Q: What is the target?

A: A ubiquitin-like domain-containing protein from Blepharisma stoltei, possibly just one domain of it. The binder is a nanobody.

Q: The target sequence is MASVCFIFPNSSQKLEAEISGELTIRSVKQDLLSKRWPQDQISREKVDSLRFFCMGKELQDDQKLRDYSLPDTNVPIPIHVHIIKTSITRPESHGDGKWCCSCQMF

The starting nanobody is QVQLVESGGGLVQPGGSLRLSCAASRSLSSFYEVGWYRQAPGKERESVASHYIYGGTYYADSVKGRFTISRDNAKNTVYLQMNSLKPEDTAVYYCTTIDRRSFDFSWGQGTQVTVSS

Co-folded model of the target and the binder:
């Protein structure tokens, strides 16, 4: 088990948890969204995806939580949670591609 | 408690530059993270740039290559050099710190940056 501190830059919230270091980052994201999502955070229905950062480095979905560590093991692993919201301007508009400014962002 | 005092905001034309400063009341070595957030009218607060205790940096994609975070440990001061400013950079910029042990946030009062012709 690893001590983690989820840090939400958008709301200045933090959330401490004990999480198996054998979980993949993808699984940690799913657990956070499905079981631990803060009530006063944006609605999980508006979340397209999460990006995790530790010390400015993005954590990769297919790596394990234990692959990331701090030099000081007496503190929880700090994970910045960046929320990517669902785009509501995804129209069938305009000759797919040529107008679809949002499409090139996917 | 950490006191953070921002300065250097103002009005500037597109393509211009500003340098923000943030003086902290404690040694910068006491922070896991020092950095800058911004909030534009009608938008959520977002992280702009951060400097971490072990040397890493973070920049939002919208500012990479234009903004540079730096620090002066002797003065307990964090800087944000903002170049090639755009109207969409208009926001209140907040100095922030995260304590190295508790991960508690501290915030300055903010300094207004306005990019307009």
């Amino acid at each position: 088990m690893a001590s983690v501190c989820f840090i939400f830059p958008n709301s200045s919230q933090k959330l401490e948890a004990e999480i198996s270091g054998e979980l993949t980052i993808r699984s940690v994201k799913q657990d956070l969204l499905s079981k631990r999502w803060p009530q006063d955070q944006i609605s999980r229905e508006k979340v397209d995806s999460l990006r995790f950062f530790c010390m400015g480095k993005e954590l990769q979905d297919d790596q394990k939580l234990r692959d990331y560590s701090l030099p000081d093991t007496n503190v929880p692993i700090p994970i910045h949670v960046h929320i990517i919201k669902t785009s509501i301007t995804r129209p069938e508009s305009h000759g797919d591609g040529k107008w679809c400014c949002s499409c090139q962002m996917f | 408690q950490v006191q953070l005092v921002e300065s250097g905001g103002g009005l500037v034309q597109p393509g211009g530059s500003l340098r923000l400063s943030c003086a902290a009341s404690r040694s910068l070595s006491s922070f896991y993270e020092v950095g800058w957030y911004r909030q534009a009218p009608g938008k959520e607060r977002e992280s702009v740039a951060s400097h971490y205790i072990y040397g890493g940096t973070y920049y939002a994609d919208s500012v990479k290559g234009r903004f540079t975070i730096s620090r002066d440990n002797a003065k307990n001061t964090v800087y944000l050099q903002m170049n090639s400013l755009k109207p969409e950079d208009t926001a209140v910029y907040y100095c922030t710190t995260i304590d190295r042990r508790s991960f508690d946030f501290s915030w300055g009062q903010g300094t207004q940056v306005t990019v307009s012709s």

Where does it sit?

A: Against the target's strands around I7, K14, F53 and H80, and loops bearing P9 and M55. Numbering is sequential along each chain, with no antibody scheme. All structures and binding effects here, however plausible, are computed rather than measured.

Q: Is the nanobody with Y32W and Y58S predicted to bind more strongly or weakly than the start?

A: Far more weakly. In CDR1, Y32 hydrogen-bonds to the target's M55 backbone and lies against M55 and P78; in CDR2, Y58 covers the target's F53 and H82. The variant cannot be placed reliably, so neither substitution can be singled out.

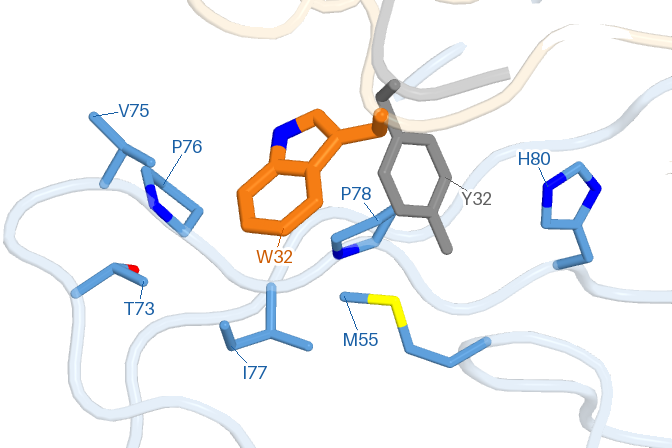
Y32W near target M55 and P78, with the old side chain gray, the new one orange and target residues blue. Only one of the repeated predictions is pictured each time, with dashes for its possible hydrogen bonds; only those that persist from model to model count as bonds in the text.

Q: Would you label Y58W with R101N a predicted gain, loss or neutral?

A: A loss. W58 meets the target's F53 and H82 just as tyrosine does, while CDR3's position 101 gives up only a faint touch on the target's V75. The contacts don't explain the drop. The start remains the running best.

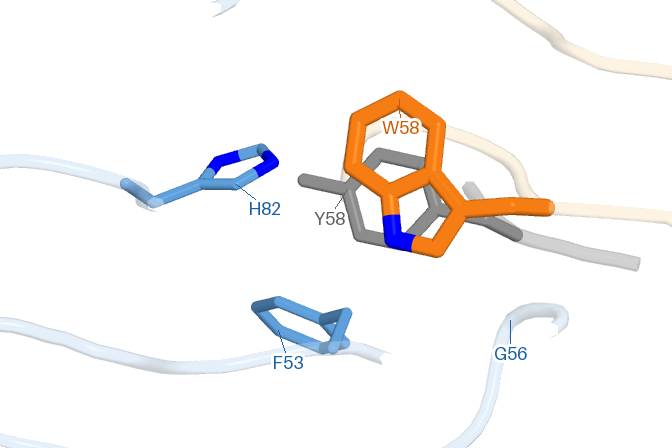
Y58W beside target F53, G56 and H82.

Q: Is E33V with F105I likely to gain or lose affinity?

A: Likely to gain a great deal. CDR1's V33 gives up glutamate's hydrogen bond to the target's H80, while CDR3's I105 keeps the target's I7 and S12 and adds P9. The pose shifts: binder Y32 now bonds to the P78 backbone and framework Y37 to H80, though binder E44 loses its salt bridge to K85. Smaller, nonpolar side chains may allow better seating. Both substitutions enter the running best.

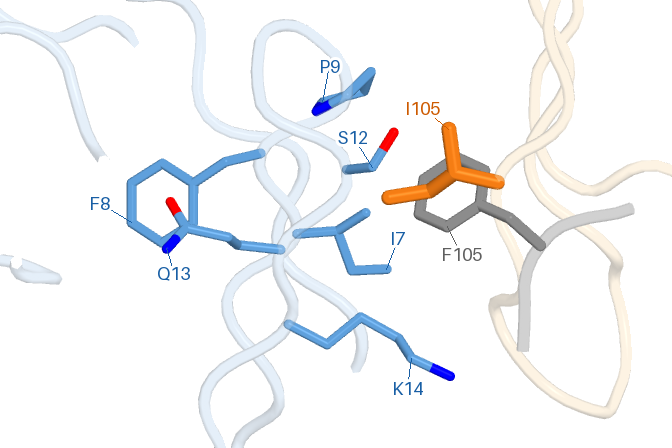
F105I among target I7, P9 and S12.

Q: How is predicted binding affected by V33E with S102D?

A: Very negatively. E33 regains its bond to the target's H80, and position 102 in CDR3 keeps its backbone bond to the target's K14. But the pose shifts, undoing the new bonds from binder Y32 and Y37. Glutamate may favor a poorer seating, though D102 could contribute.

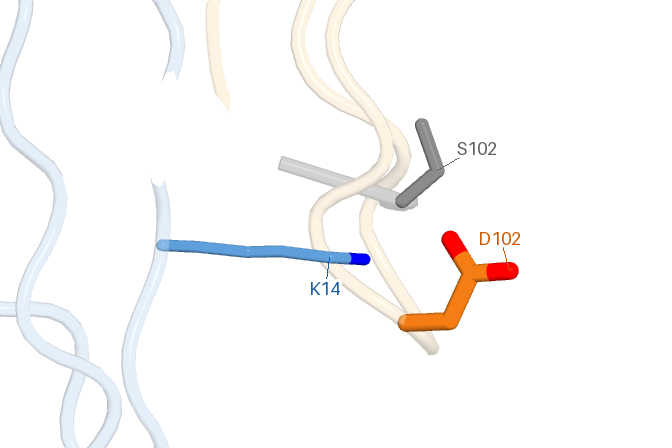
S102D next to target K14.

Q: Is Y32D with T57H expected to damage binding?

A: Yes, severely. Y32 bonds to the target's backbone at F53, M55 and P78, while CDR2's T57 only grazes F53. No dependable placement emerges. Aspartate plausibly lacks tyrosine's reach and ring surface, but its effect isn't isolated.

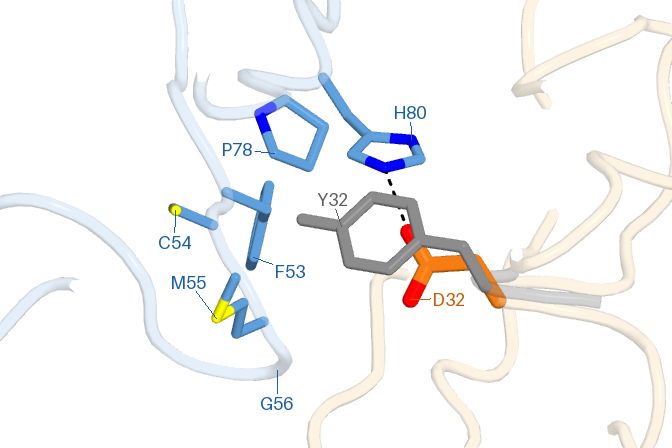
Y32D near target F53, M55 and P78.

Q: Is the design with S50L and I105M a stronger or weaker predicted binder than the running best?

A: Much weaker. CDR2's S50 skims the target's H80 and H82, and leucine skims only H80. M105 meets the same target residues as isoleucine, yet binder Y32 loses its bond to P78. Extra bulk or flexibility might disturb the fit.

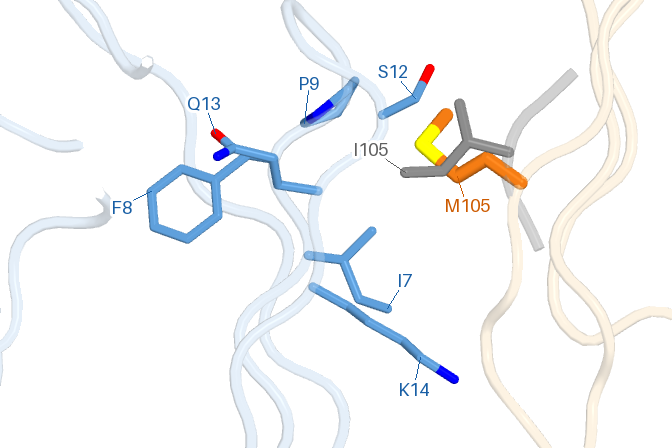
I105M among target I7, P9 and S12.

Q: Gain, loss or neutral in the predictions for Y54K with I98V?

A: A large loss. CDR2's Y54 rests on the target's M55, which lysine hardly reaches. CDR3's I98 spans the target's I7, P9 and H80, whereas the shorter valine retains only I7. Framework Y37 and S47 also lose their bonds to the target's H80 and H82. Thinner nonpolar contact is a plausible cause.

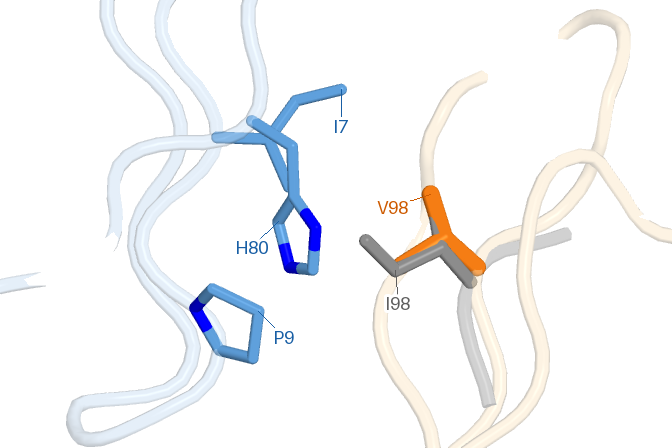
I98V facing target I7, P9 and H80.

Q: Is affinity likely to rise or fall with Y58S and Y59G?

A: Likely to fall sharply. Y58 covers the target's R51, F53 and H82; serine keeps only F53. G59 preserves tyrosine's backbone bond to R51, but binder Y37, S47 and Y52 lose bonds to the target's histidines. Removing both rings may loosen CDR2 and its surroundings.

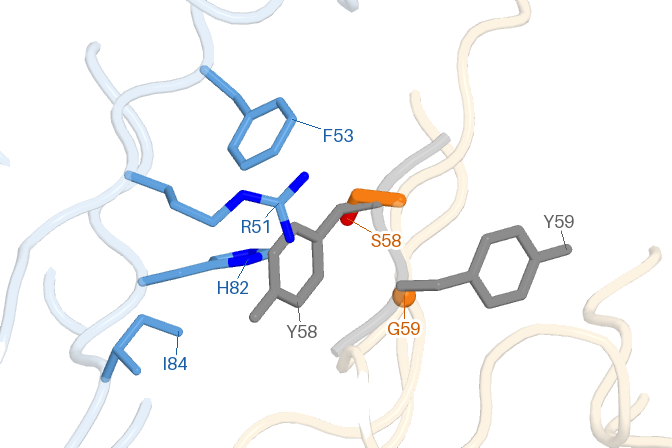
Y58S and Y59G near target R51, F53 and H82.

Q: What do Y52S and F103Y do to modelled binding?

A: They weaken it greatly. CDR2's Y52 lies against the target's F53 and G56 and bonds to H80 and H82. CDR3's F103 occupies a nonpolar patch formed by the target's C5, I7 and P78. The variant's position is uncertain; serine may be too short, or the added hydroxyl at 103 unwelcome.

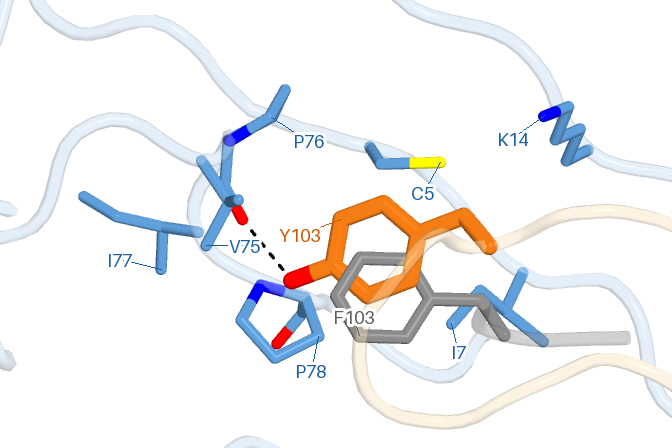
F103Y by target C5, I7 and P78.

Q: Does G56A with I98T harm predicted binding?

A: It does, badly. Binder G56 in CDR2 just brushes the target's own G56, and I98 contacts the target's I7, P9 and H80. No trustworthy complex results. Alanine could strain the loop, and threonine is smaller and more polar than isoleucine.

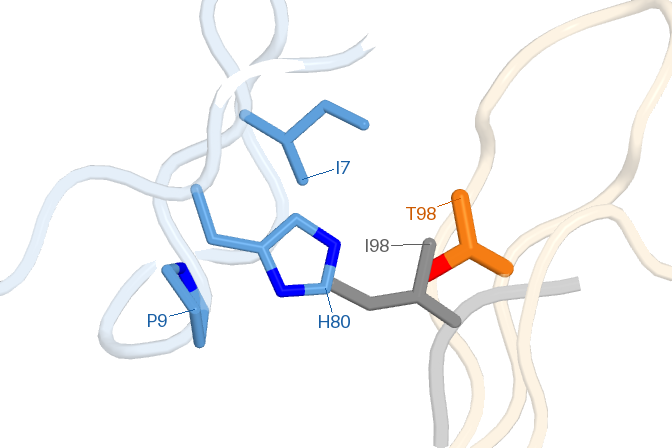
I98T facing target I7, P9 and H80.

Q: Should F103W with D104Y bind more strongly or weakly?

A: Far more weakly, by prediction. The pair replaces the ring on the target's C5, I7 and P78 and removes CDR3's salt bridge from D104 to the target's K14. The variant finds no convincing placement; adjacent large rings may crowd this surface.

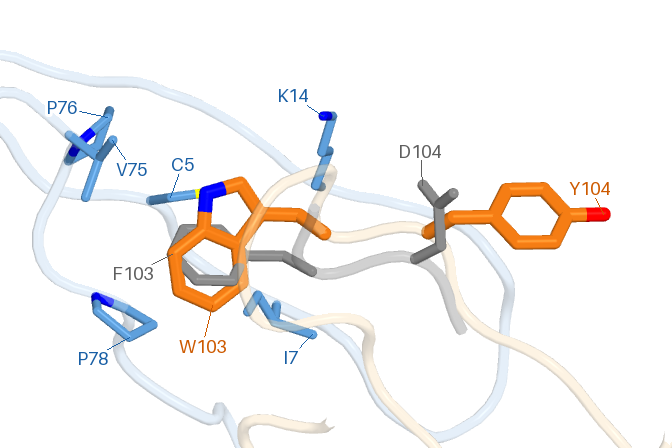
F103W and D104Y near target C5, I7, K14 and P78.

Q: How would you label G56S with I105Y?

A: A large predicted loss. S56 adds a bond to the target's M55 backbone, and Y105 reaches the target's terminal F106 but leaves P9. The pose shifts, pulling binder Y37 off P9 and N10. As with the starting phenylalanine, a ring at 105 may obstruct close seating.

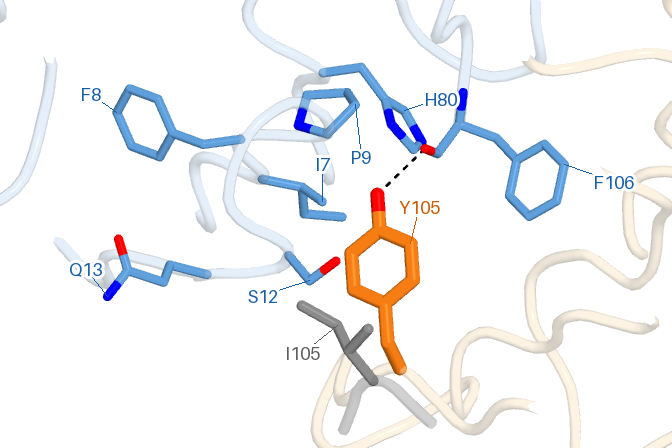
I105Y among target I7, P9, S12 and F106.

Q: Is V33M with D104Q likely to gain or lose affinity?

A: Likely to gain. Methionine lies against the target's H80, which valine scarcely reaches, while Q104 trades the salt bridge to the target's K14 for a faint contact. The longer, uncharged side chain at 33 may fill a gap, though credit can't be divided. Both join the running best.

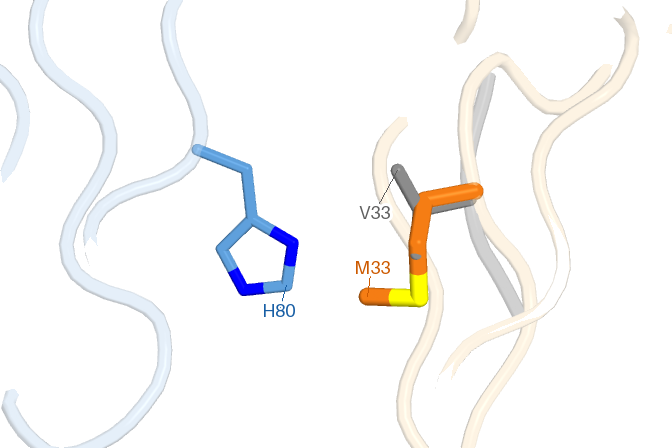
V33M beside target H80.

Q: How does predicted binding respond to S102Y with F103L?

A: It drops steeply. Y102 keeps the backbone bond to the target's K14, and L103 still meets C5, I7 and P78. Binder S47 loses some contact with the target's H82, which hardly explains so large a drop.

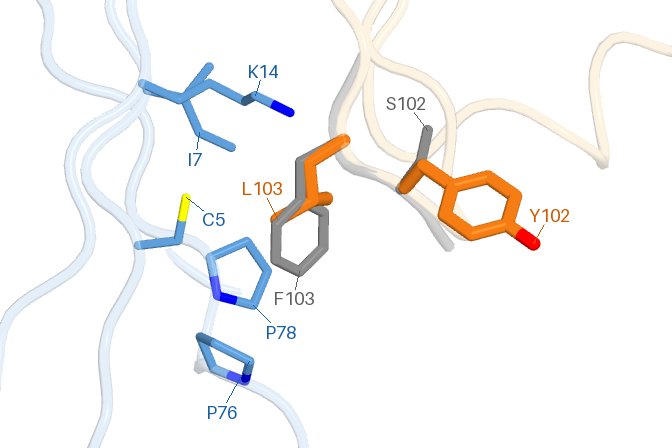
F103L and S102Y near target C5, I7, K14 and P78.

Q: Is Y52H with T57I predicted to damage binding?

A: Yes, heavily. H52 still touches the target's H80 but lacks tyrosine's bonds to H80 and H82, and position 57 stays peripheral. The pose shifts, and binder M33 leaves H80. Tyrosine's longer reach may help hold the arrangement together.

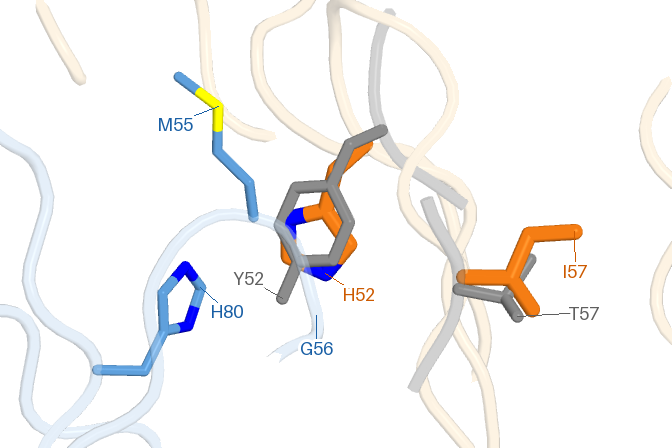
Y52H and T57I near target M55, G56 and H80, with the old binder overlaid on the new pose.

Q: Stronger or weaker in prediction with Y32N and I105V?

A: Much weaker. Y32 bonds to and rests against the target's M55 and P78, and I105 spans its I7, P9 and S12. With both shortened, the nanobody has no reliable position to interpret.

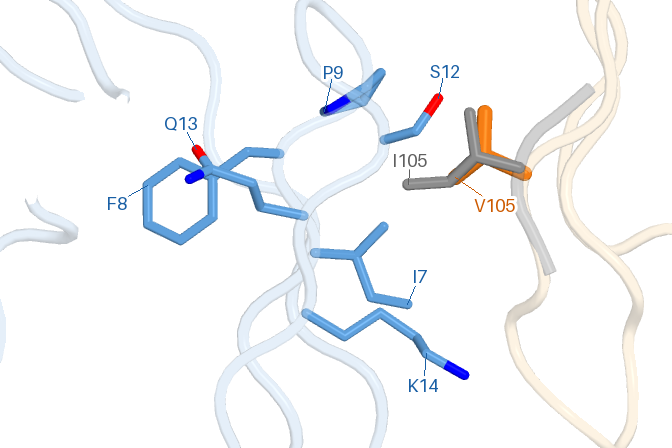
I105V, from the design with Y32N, near target I7, P9 and S12.

Q: And Y32L with I105V: predicted gain, loss or neutral?

A: A loss, though milder. L32 touches the target's P78 without tyrosine's bonds, and V105 retains only the target's P9. This design and the previous one differ only at 32, so leucine fares better there than asparagine, probably by preserving nonpolar contact.

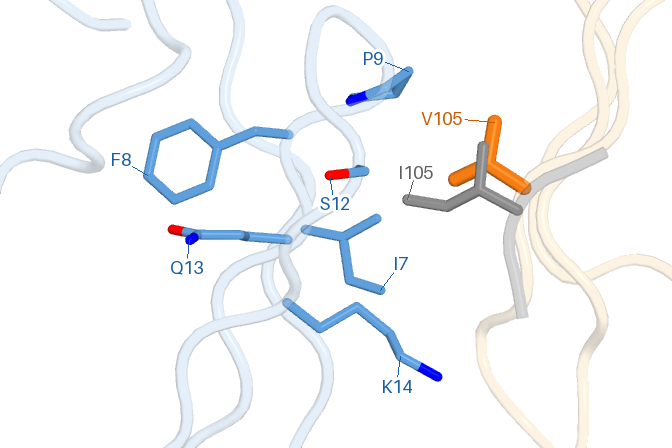
I105V, from the design with Y32L, near target I7, P9 and S12.

Q: Which design is best overall?

A: The one carrying E33M, D104Q and F105I. Its interface is confidently modelled, and its predicted binding is far better than the start's.

Its sequence is QVQLVESGGGLVQPGGSLRLSCAASRSLSSFYMVGWYRQAPGKERESVASHYIYGGTYYADSVKGRFTISRDNAKNTVYLQMNSLKPEDTAVYYCTTIDRRSFQISWGQGTQVTVSS

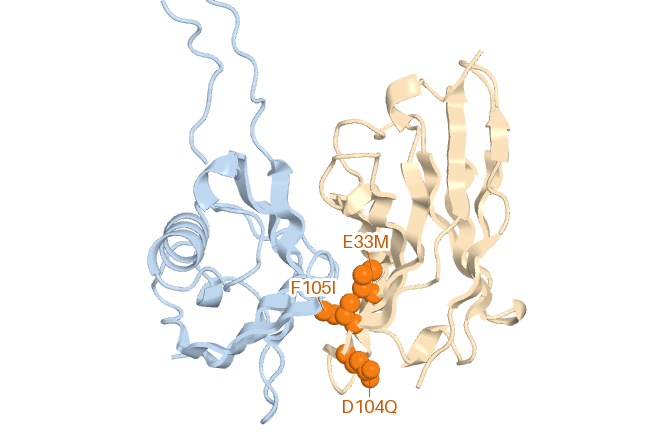
The final complex, target pale blue and binder pale orange, with side chains that differ from the start as orange spheres.

Q: What does this target want from a binder?

A: The predictions favor nonpolar cover for the target's C5, I7, P9 and P78, supplied by binder I98, F103 and I105. They favor tyrosines at binder 32, for backbone bonds at M55 and P78; at 52, for bonds to H80 and H82; and at 58, over R51 and F53. Binder M33 lies against H80, with framework Y37 and S47 bonding to the histidines, while the salt bridges to K14 and K85 appear dispensable.

Since substitutions come in pairs, individual preferences remain inferences. The predictions discourage small polar residues in place of those tyrosines, glutamate at 33, shortening 98, replacing F103 or the binder's G56, and a ring at 105.